Engineer: The target is acyl carrier protein from Gammaproteobacteria: MSNVVRDFIVSLLEKKQAIPAVLDINDYRFMESGHIDSLAVMKFILQIEDKFDIEISDEDMLSQQFQTVGGLSAIVNEKIGLK

The starting antibody Fv, numbered sequentially along each chain, is: VH: QVQLVQSGAEVKKPGSSVKVSCKASGYTFVKYHMHWVRQAPGQGLEWIGYILPRTSFTEYNQNFKDKATITADESTNTAYMELSSLRSEDTAFYFCARLHPEDNYWGQGTTVTVSS VL: DIQLTQSPSSLSASVGDRVTMSCKSSQSLPGWFEDTDDLAWYQQKPGKAPKLLIYWADKLQSGVPSRFSGSGSGTDFTLTISSLQPEDIATYYCHQDDYPDTFGGGTKLEIK

Predicted structure:
Amino acid sequence: MSNVVRDFIVSLLEKKQAIPAVLDINDYRFMESGHIDSLAVMKFILQIEDKFDIEISDEDMLSQQFQTVGGLSAIVNEKIGLK
Amino acid sequence: QVQLVQSGAEVKKPGSSVKVSCKASGYTFVKYHMHWVRQAPGQGLEWIGYILPRTSFTEYNQNFKDKATITADESTNTAYMELSSLRSEDTAFYFCARLHPEDNYWGQGTTVTVSS
Amino acid sequence: DIQLTQSPSSLSASVGDRVTMSCKSSQSLPGWFEDTDDLAWYQQKPGKAPKLLIYWADKLQSGVPSRFSGSGSGTDFTLTISSLQPEDIATYYCHQDDYPDTFGGGTKLEIK
């Protein structure tokens, strides 16, 4: 199974700052950890939207899934599947 | 402390391929992108692509998508770039580099010369 | 793709001069942190690998002399050398890291 979405998200995060050691990268909380701040999150989302030609809604951004690498990956994969 | 050591110079004929290596030490290899950058004689810097060894995720400059293949071997902390179907315009210095903000390191460069 | 246009392509100045050079991007380069832009400056001396001078448009890399500074935001960026030294003979490149990474064409600096 391809994890190209997760791998892209991880690549974006690690391109700017190393992700600390975690047991499962899917559980990494990129905003809570301070990896990106609330002002920069829109650039992060726009890069993901552009890469996969999808739209991430306000409802998605308010969801609990949005908070983790794994959850965000699932949101994006779902959007890709609806195209 | 951080070192990126590249393989030696190569002289190749048109149509052949070459694989350049870049051995990293002094840091956690899998956590950082390894970039490849080309500089033709007398010319500027041209980004080829990168790999994130943790996931093997790669991205390429569009001009190199059919030319370059970037790989990494975690067991040896070594990144590779293979150039296929070599042409004379591929004659250049090739650098591996860790272009992470705040922590920036370059290999010594590898000359690839393509001549008949 | 984001294009970076450097000017001038070459310049010549005397030791002690204030030197400036420009990098213009085809689109804005806002970074992930407040008041940062994803624009870097590199120095390359003949026969050597490039050396990072400035990251995030205006942050001085550790070990780089304070006569080097970066400024600008959005699409217009400037590298400044406040008092040119003989060892500053080099070509200077700007770089941005929003996929795909790109370098400017370079500014070759010579000393009279």

Analyst: Every structure and binding outcome here is computed rather than measured.

Engineer: The first round is VL G31→P + D97→L + D101→G. G31 grazes target A40 and K43, D97 contacts target K15 and salt-bridges K16, and D101 salt-bridges K15. Tighter or looser?

Analyst: Looser, the prediction says, with no reliable pose. Removing two acids that face lysines probably hurts, though the proline could contribute. The starting design remains the parent sequence.

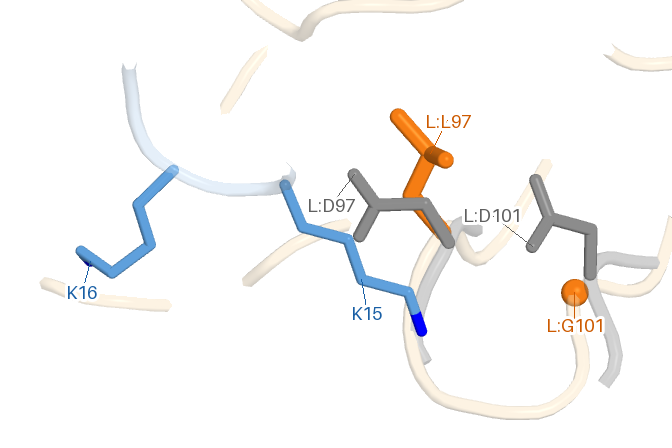
VL D97→L + D101→G beside target K15 and K16, with old side chains gray, new ones orange and target residues blue. Each close-up shows one of several predicted models, with close polar atoms joined by dashes; some don't hold up in repeat predictions, and the text doesn't count them.

Engineer: Would VH R54→I + VL D101→N be a step backward? R54 pairs with target E14, and D101 with target K15.

Analyst: Yes, predicted binding worsens and the pose is uncertain. Neither neutral replacement can form a salt bridge, but I can't separate their effects.

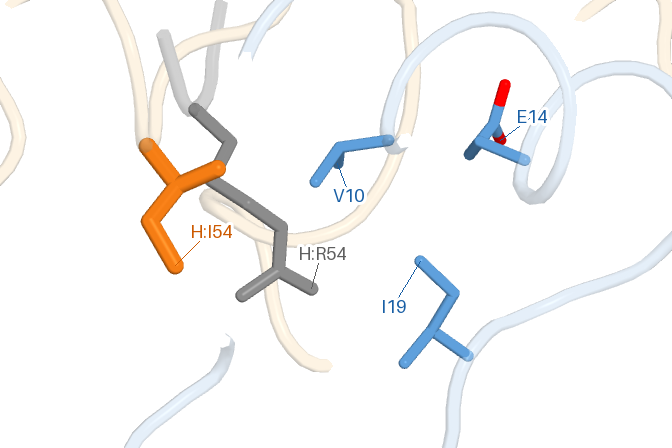
VH R54→I near target V10, E14 and I19.

Engineer: VH L52 lies against V10, S11 and E14 on a target helix. Which direction does binding move with L52→I?

Analyst: Downward in the model, with no dependable placement. Isoleucine is similarly hydrophobic but branches closer to the backbone, so shape may matter here.

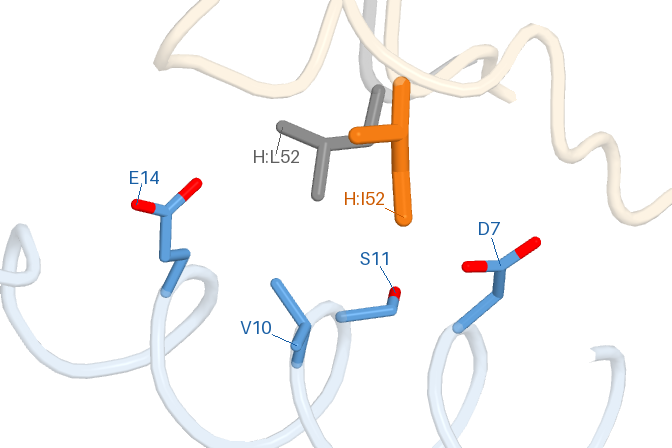
VH L52→I laid onto the parent pose, near target D7, V10, S11 and E14.

Engineer: Next is VH F57→Y + P101→N. F57 rests on target D7, F8 and S11, while P101 skims target K15. Does this bind more tightly or more loosely than the parent sequence?

Analyst: More tightly, by prediction, so both edits carry forward. Y57 keeps the ring's packing and adds a hydrogen bond to target K51, while N101 bonds to the target's K16 backbone. Either could explain the gain, which comes despite VL P30 and E34 losing contacts.

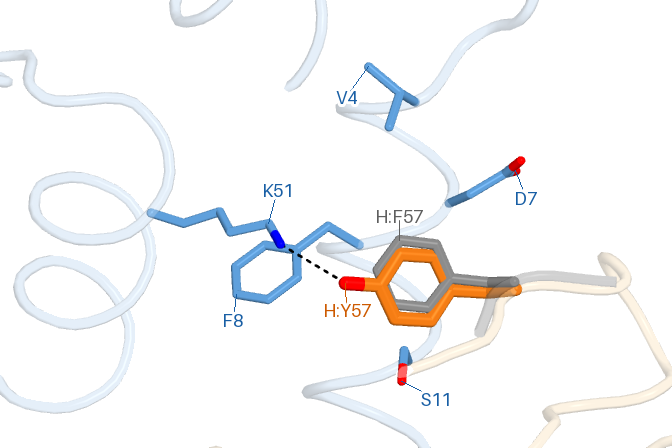
VH F57→Y with target V4, D7, F8, S11 and K51.

Engineer: In VH, Y32 packs against target A18, H33 hydrogen-bonds to target S11, and H100 to the target's E14 backbone. Both histidines touch target K15. Is the effect of Y32→I + H33→D + H100→E positive, negative or null?

Analyst: Strongly negative in the prediction, and no trustworthy pose emerges. Acids might seem suited to K15, but they also approach target E14, and three rings disappear together.

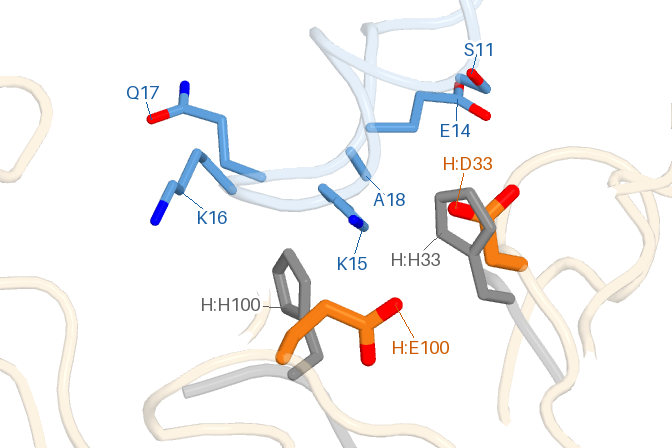
VH H33→D + H100→E around target S11, E14, K15 and K16.

Engineer: Tighter or looser after VH L52→E, replacing the leucine on target V10, S11 and E14?

Analyst: Looser, as modelled, without a convincing pose. A carboxylate probably suits neither the valine nor the nearby glutamate. Since isoleucine also loses, the site seems to want leucine's shape as well as its hydrophobicity.

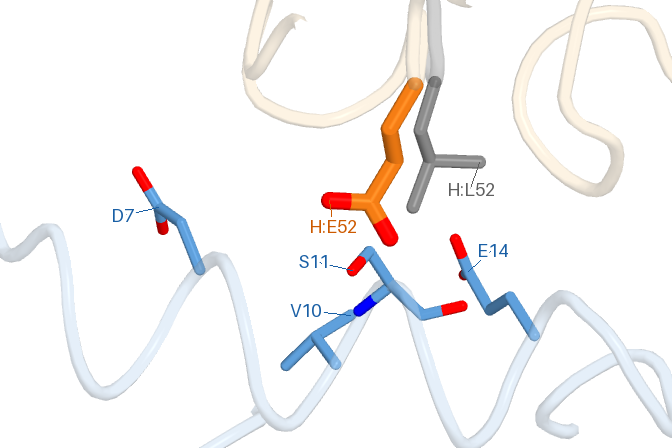
VH L52→E near target D7, V10, S11 and E14.

Engineer: VL D98 salt-bridges target K43 and makes a backbone hydrogen bond to target K15. Would D98→T be a step backward?

Analyst: No, a predicted step forward, and it joins the parent sequence. T98 only brushes target K15, K43 and Q47. VL P30 regains a backbone bond to K43, while VH H100 and N101 lose their bonds to the target backbone. Perhaps the aspartate costs more to desolvate than its bridge returns.

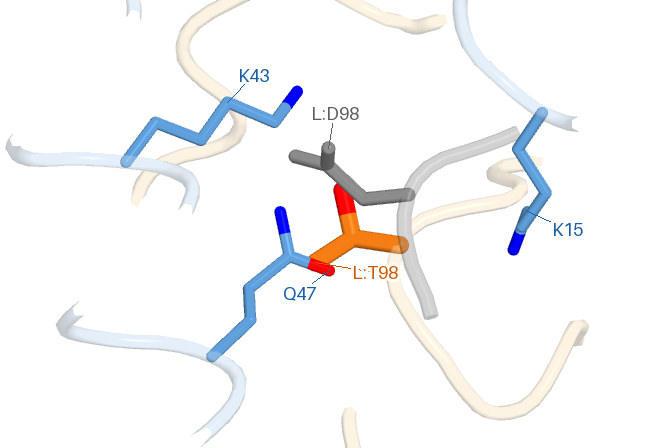
VL D98→T with target K15, K43 and Q47.

Engineer: VL E34 now has no consistent target contact. Which direction does binding move with E34→P?

Analyst: Upward, computationally, so we keep it. P34 packs against target L39, a natural partner for a nonpolar ring, and may stiffen the loop. VH R54 gains a bond to the target's I19 backbone and VH T55 meets V10, although VL D101 loses its bridge to K15 and VL Y99 leaves K51.

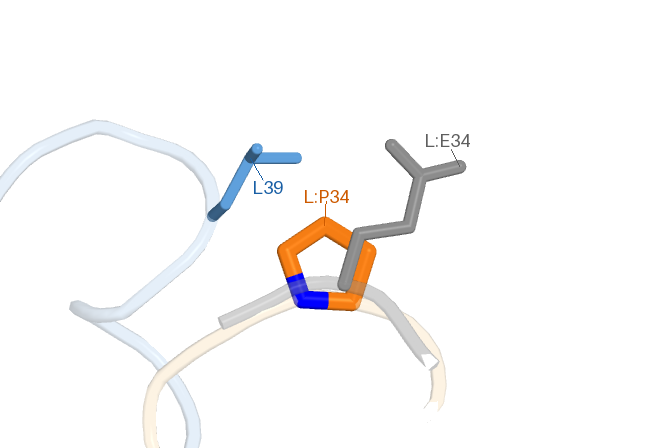
VL E34→P beside target L39.

Engineer: VL T98 only skims target K15, K43 and Q47. Does T98→D bind more tightly or more loosely than the parent sequence?

Analyst: Much more loosely, the model says. The bridge to target K43 returns, but VH R54 and T55 lose their new contacts with target I19 and V10. Aspartate may pull the binder into a less favorable position.

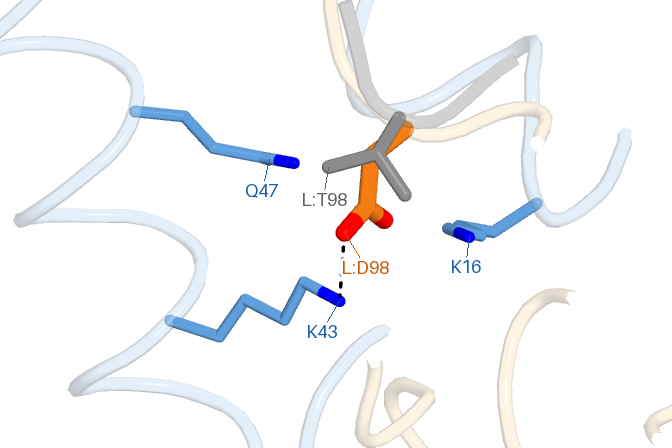
VL T98→D with target K16, K43 and Q47.

Engineer: VH H100 now packs against target K15 and hydrogen-bonds to its backbone. Is the effect of H100→F positive, negative or null?

Analyst: Negative, by prediction, so histidine stays. F100 spreads over target K15, K16 and Q17 but cannot make that hydrogen bond. In this parent sequence, the added packing apparently doesn't compensate.

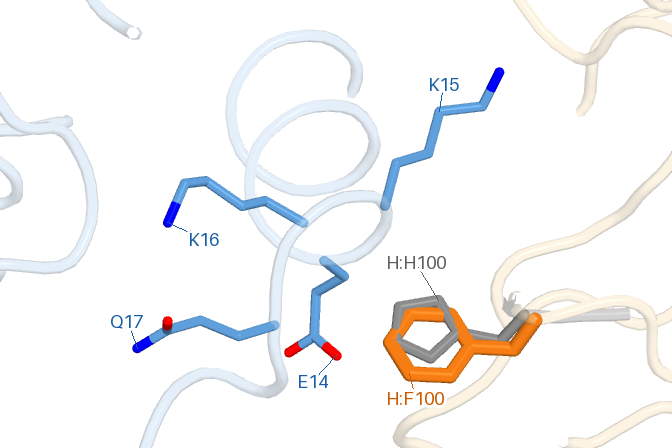
VH H100→F with target E14, K15, K16 and Q17.

Engineer: VH Y57 covers target D7, F8 and S11 and bonds to K51. VH E59 salt-bridges that lysine, and VL P34 touches target L39. Tighter or looser after VH Y57→F + E59→R + VL P34→R?

Analyst: Far looser in the prediction, with the pose unresolved. Target K51 would lose both polar partners and face a like charge, while L39 would lose its proline. Any of these could contribute.

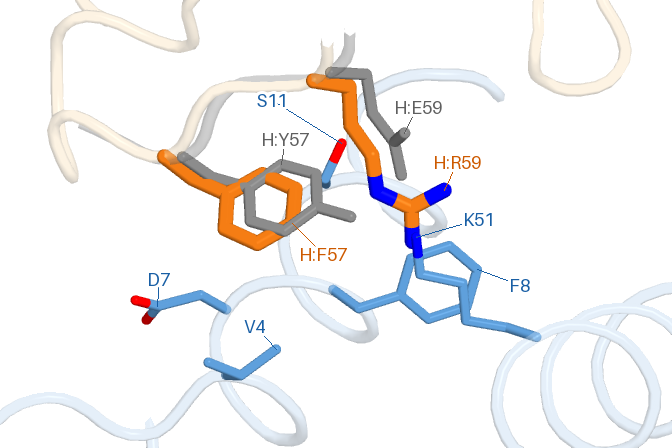
VH Y57→F + E59→R laid onto the parent pose, near target D7, F8, S11 and K51.

Engineer: Would VH L52→I + VL D38→E + T98→S be a step backward? L52 sits on target V10, S11 and E14, D38 bridges target K43, and T98 grazes target K15, K43 and Q47.

Analyst: Yes, predicted binding worsens sharply, with no credible pose. All three edits look conservative, but L52→I has already lost alone, making it a suspect without clearing the others.

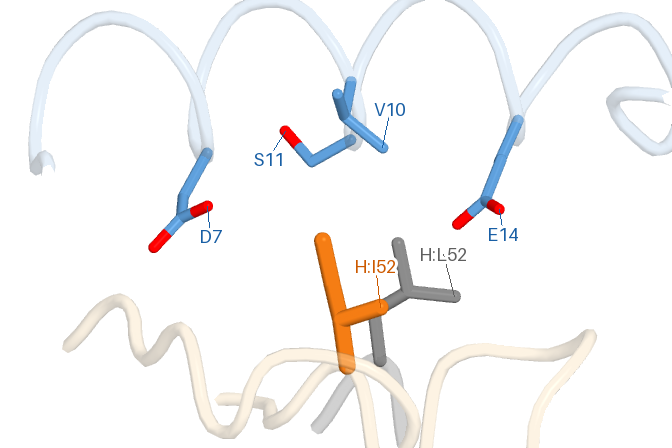
VH L52→I near target D7, V10, S11 and E14.

Engineer: VL P30 makes a backbone hydrogen bond to target K43, which VL T98 only brushes. Which direction does binding move with P30→E + T98→D?

Analyst: Steeply downward, as computed. E30 keeps the backbone bond, and D98 bridges target K43 and bonds to Q47, but VL D38 loses its own bridge to K43. The acids may be competing for one lysine.

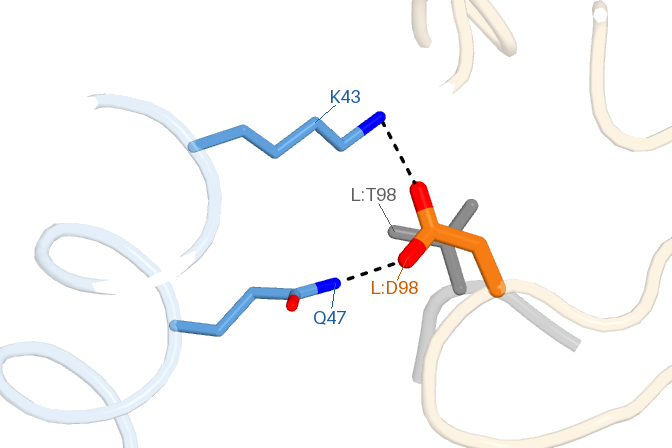
VL T98→D with target K43 and Q47.

Engineer: Take VL P30→E alone, replacing the proline whose backbone bonds to target K43. Does it bind more tightly or more loosely than the parent sequence?

Analyst: Much more loosely, by prediction. E30 salt-bridges K43, but the backbone bond goes, as do the VL D38 bridge and VL P34's contact with target L39. Both E30 variants displace D38's bridge, suggesting that an acid here merely trades partners while sacrificing proline's rigidity.

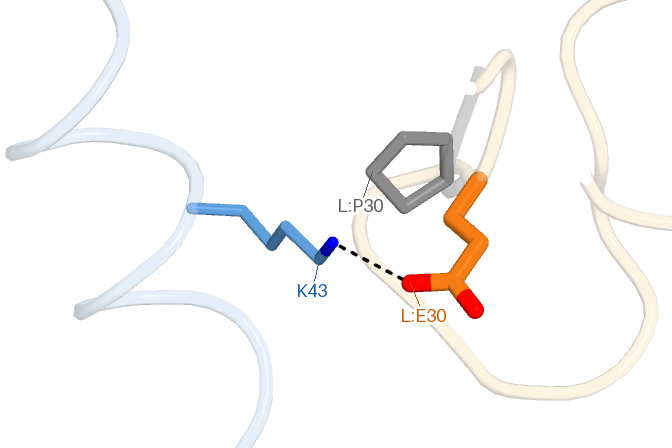
VL P30→E beside target K43.

Engineer: VH Y32 now just grazes target A18, as VL G31 does target K43. Is the effect of VH Y32→F + VL G31→S positive, negative or null?

Analyst: Strongly negative in the model. Both replacements keep those faint contacts, so the local picture doesn't explain it. Elsewhere, VH K31, R54 and T55 lose contacts with target A18, I19 and V10, possibly through changed loop shape.

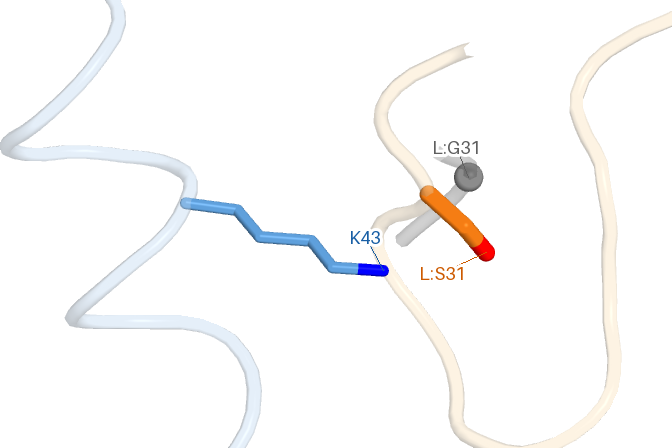
VL G31→S beside target K43.

Engineer: In VH, K31 packs against target A18, Y50 skims target S11 and K15, and H100 packs and bonds with K15. Tighter or looser after K31→S + Y50→F + H100→F?

Analyst: Tighter, the model predicts, and all three enter the parent sequence. S31 lightly touches target E14, A18 and I19, F50 packs against K15, and F100 covers K15, K16 and Q17. VL Y99 also gains target F8 and a bond to S11. The rings may suit the lysines' aliphatic stems, but H100→F loses alone, so the gain appears to need one or both companion edits.

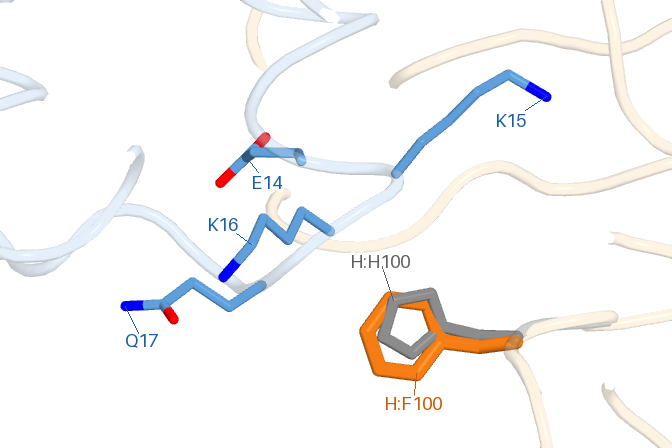
VH H100→F with target E14, K15, K16 and Q17.

Engineer: Would VH Y57→E + VL G31→E + D38→R be a step backward? Y57 contacts target D7, F8, S11 and K51, G31 grazes target K43, and D38 bridges it.

Analyst: Yes, a large predicted drop, with no reliable pose. An acid replaces the ring near target D7, and arginine faces K43, so repulsion and lost packing are both plausible.

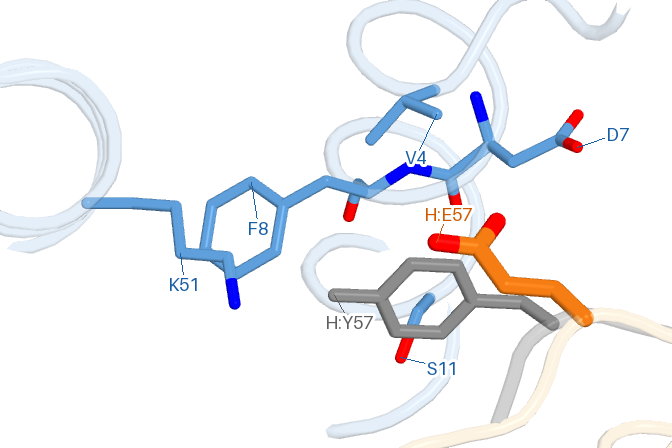
VH Y57→E laid onto the parent pose, near target D7, F8, S11 and K51.

Engineer: In VH, F50 packs against target K15, R54 holds target E14 and the I19 backbone, and Y57 rests on target D7, F8 and S11 while bonding to K51. Which direction does binding move with F50→E + R54→A + Y57→F?

Analyst: Far downward, by prediction, and the pose is doubtful. The edits remove a ring, a salt-bridging arginine and a bonding hydroxyl together, so none can take sole blame.

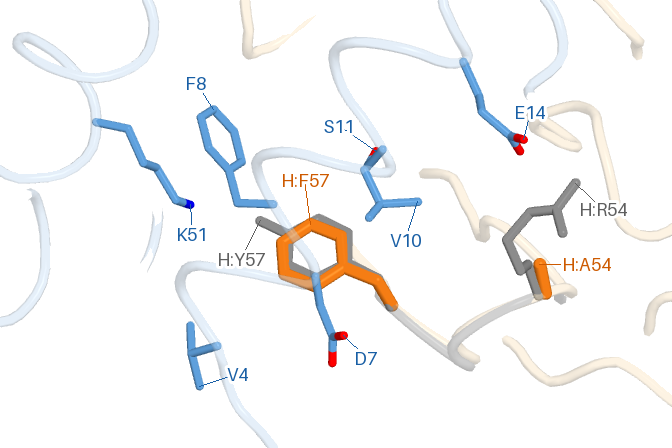
VH Y57→F + R54→A near target D7, F8, S11, E14 and K51.

Engineer: Which design comes out best overall?

Analyst: The one carrying VH K31→S + Y50→F + F57→Y + H100→F + P101→N and VL E34→P + D98→T. It has a confidently modelled interface and far better predicted binding than the start: VH: QVQLVQSGAEVKKPGSSVKVSCKASGYTFVSYHMHWVRQAPGQGLEWIGFILPRTSYTEYNQNFKDKATITADESTNTAYMELSSLRSEDTAFYFCARLFNEDNYWGQGTTVTVSS VL: DIQLTQSPSSLSASVGDRVTMSCKSSQSLPGWFPDTDDLAWYQQKPGKAPKLLIYWADKLQSGVPSRFSGSGSGTDFTLTISSLQPEDIATYYCHQDTYPDTFGGGTKLEIK

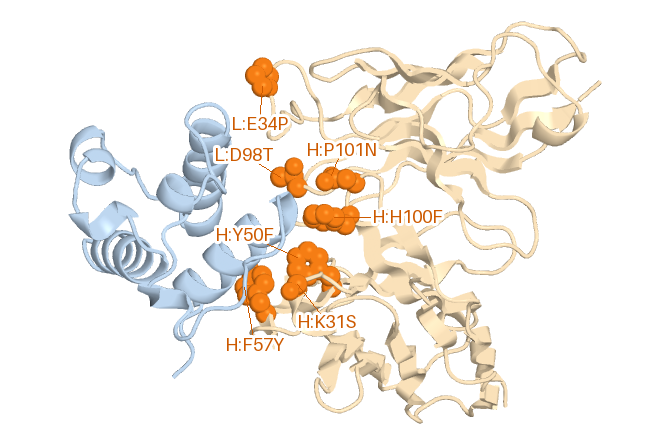
The final complex, with the target pale blue, the binder pale orange and side chains differing from the start as orange spheres.

Engineer: What does this target want from a binder?

Analyst: The predictions favor shaped packing along the target's D7 to K16 helix: leucine at VH 52, rings at VH H33, Y57 and VL Y99, and VH F50 and F100 against K15, adopted together with VH S31. VL W32 fills the patch around target L12, I36, A40 and F44, though no round varies it. VL P30 and P34 suit target K43 and L39.

The favored design also places charges selectively: VH R54 at target E14, VH E59 with the Y57 hydroxyl at K51, VL D38 at K43, and VL D101 and the D97 backbone at K15. Support for these comes from modelled contacts and combined edits.

The predictions disfavor isoleucine or glutamate at VH 52, charge reversals facing the lysines, and extra acids around target K43. Keep proline at VL 30 and neutral threonine at VL 98, where acids gain a salt bridge yet weaken predicted binding.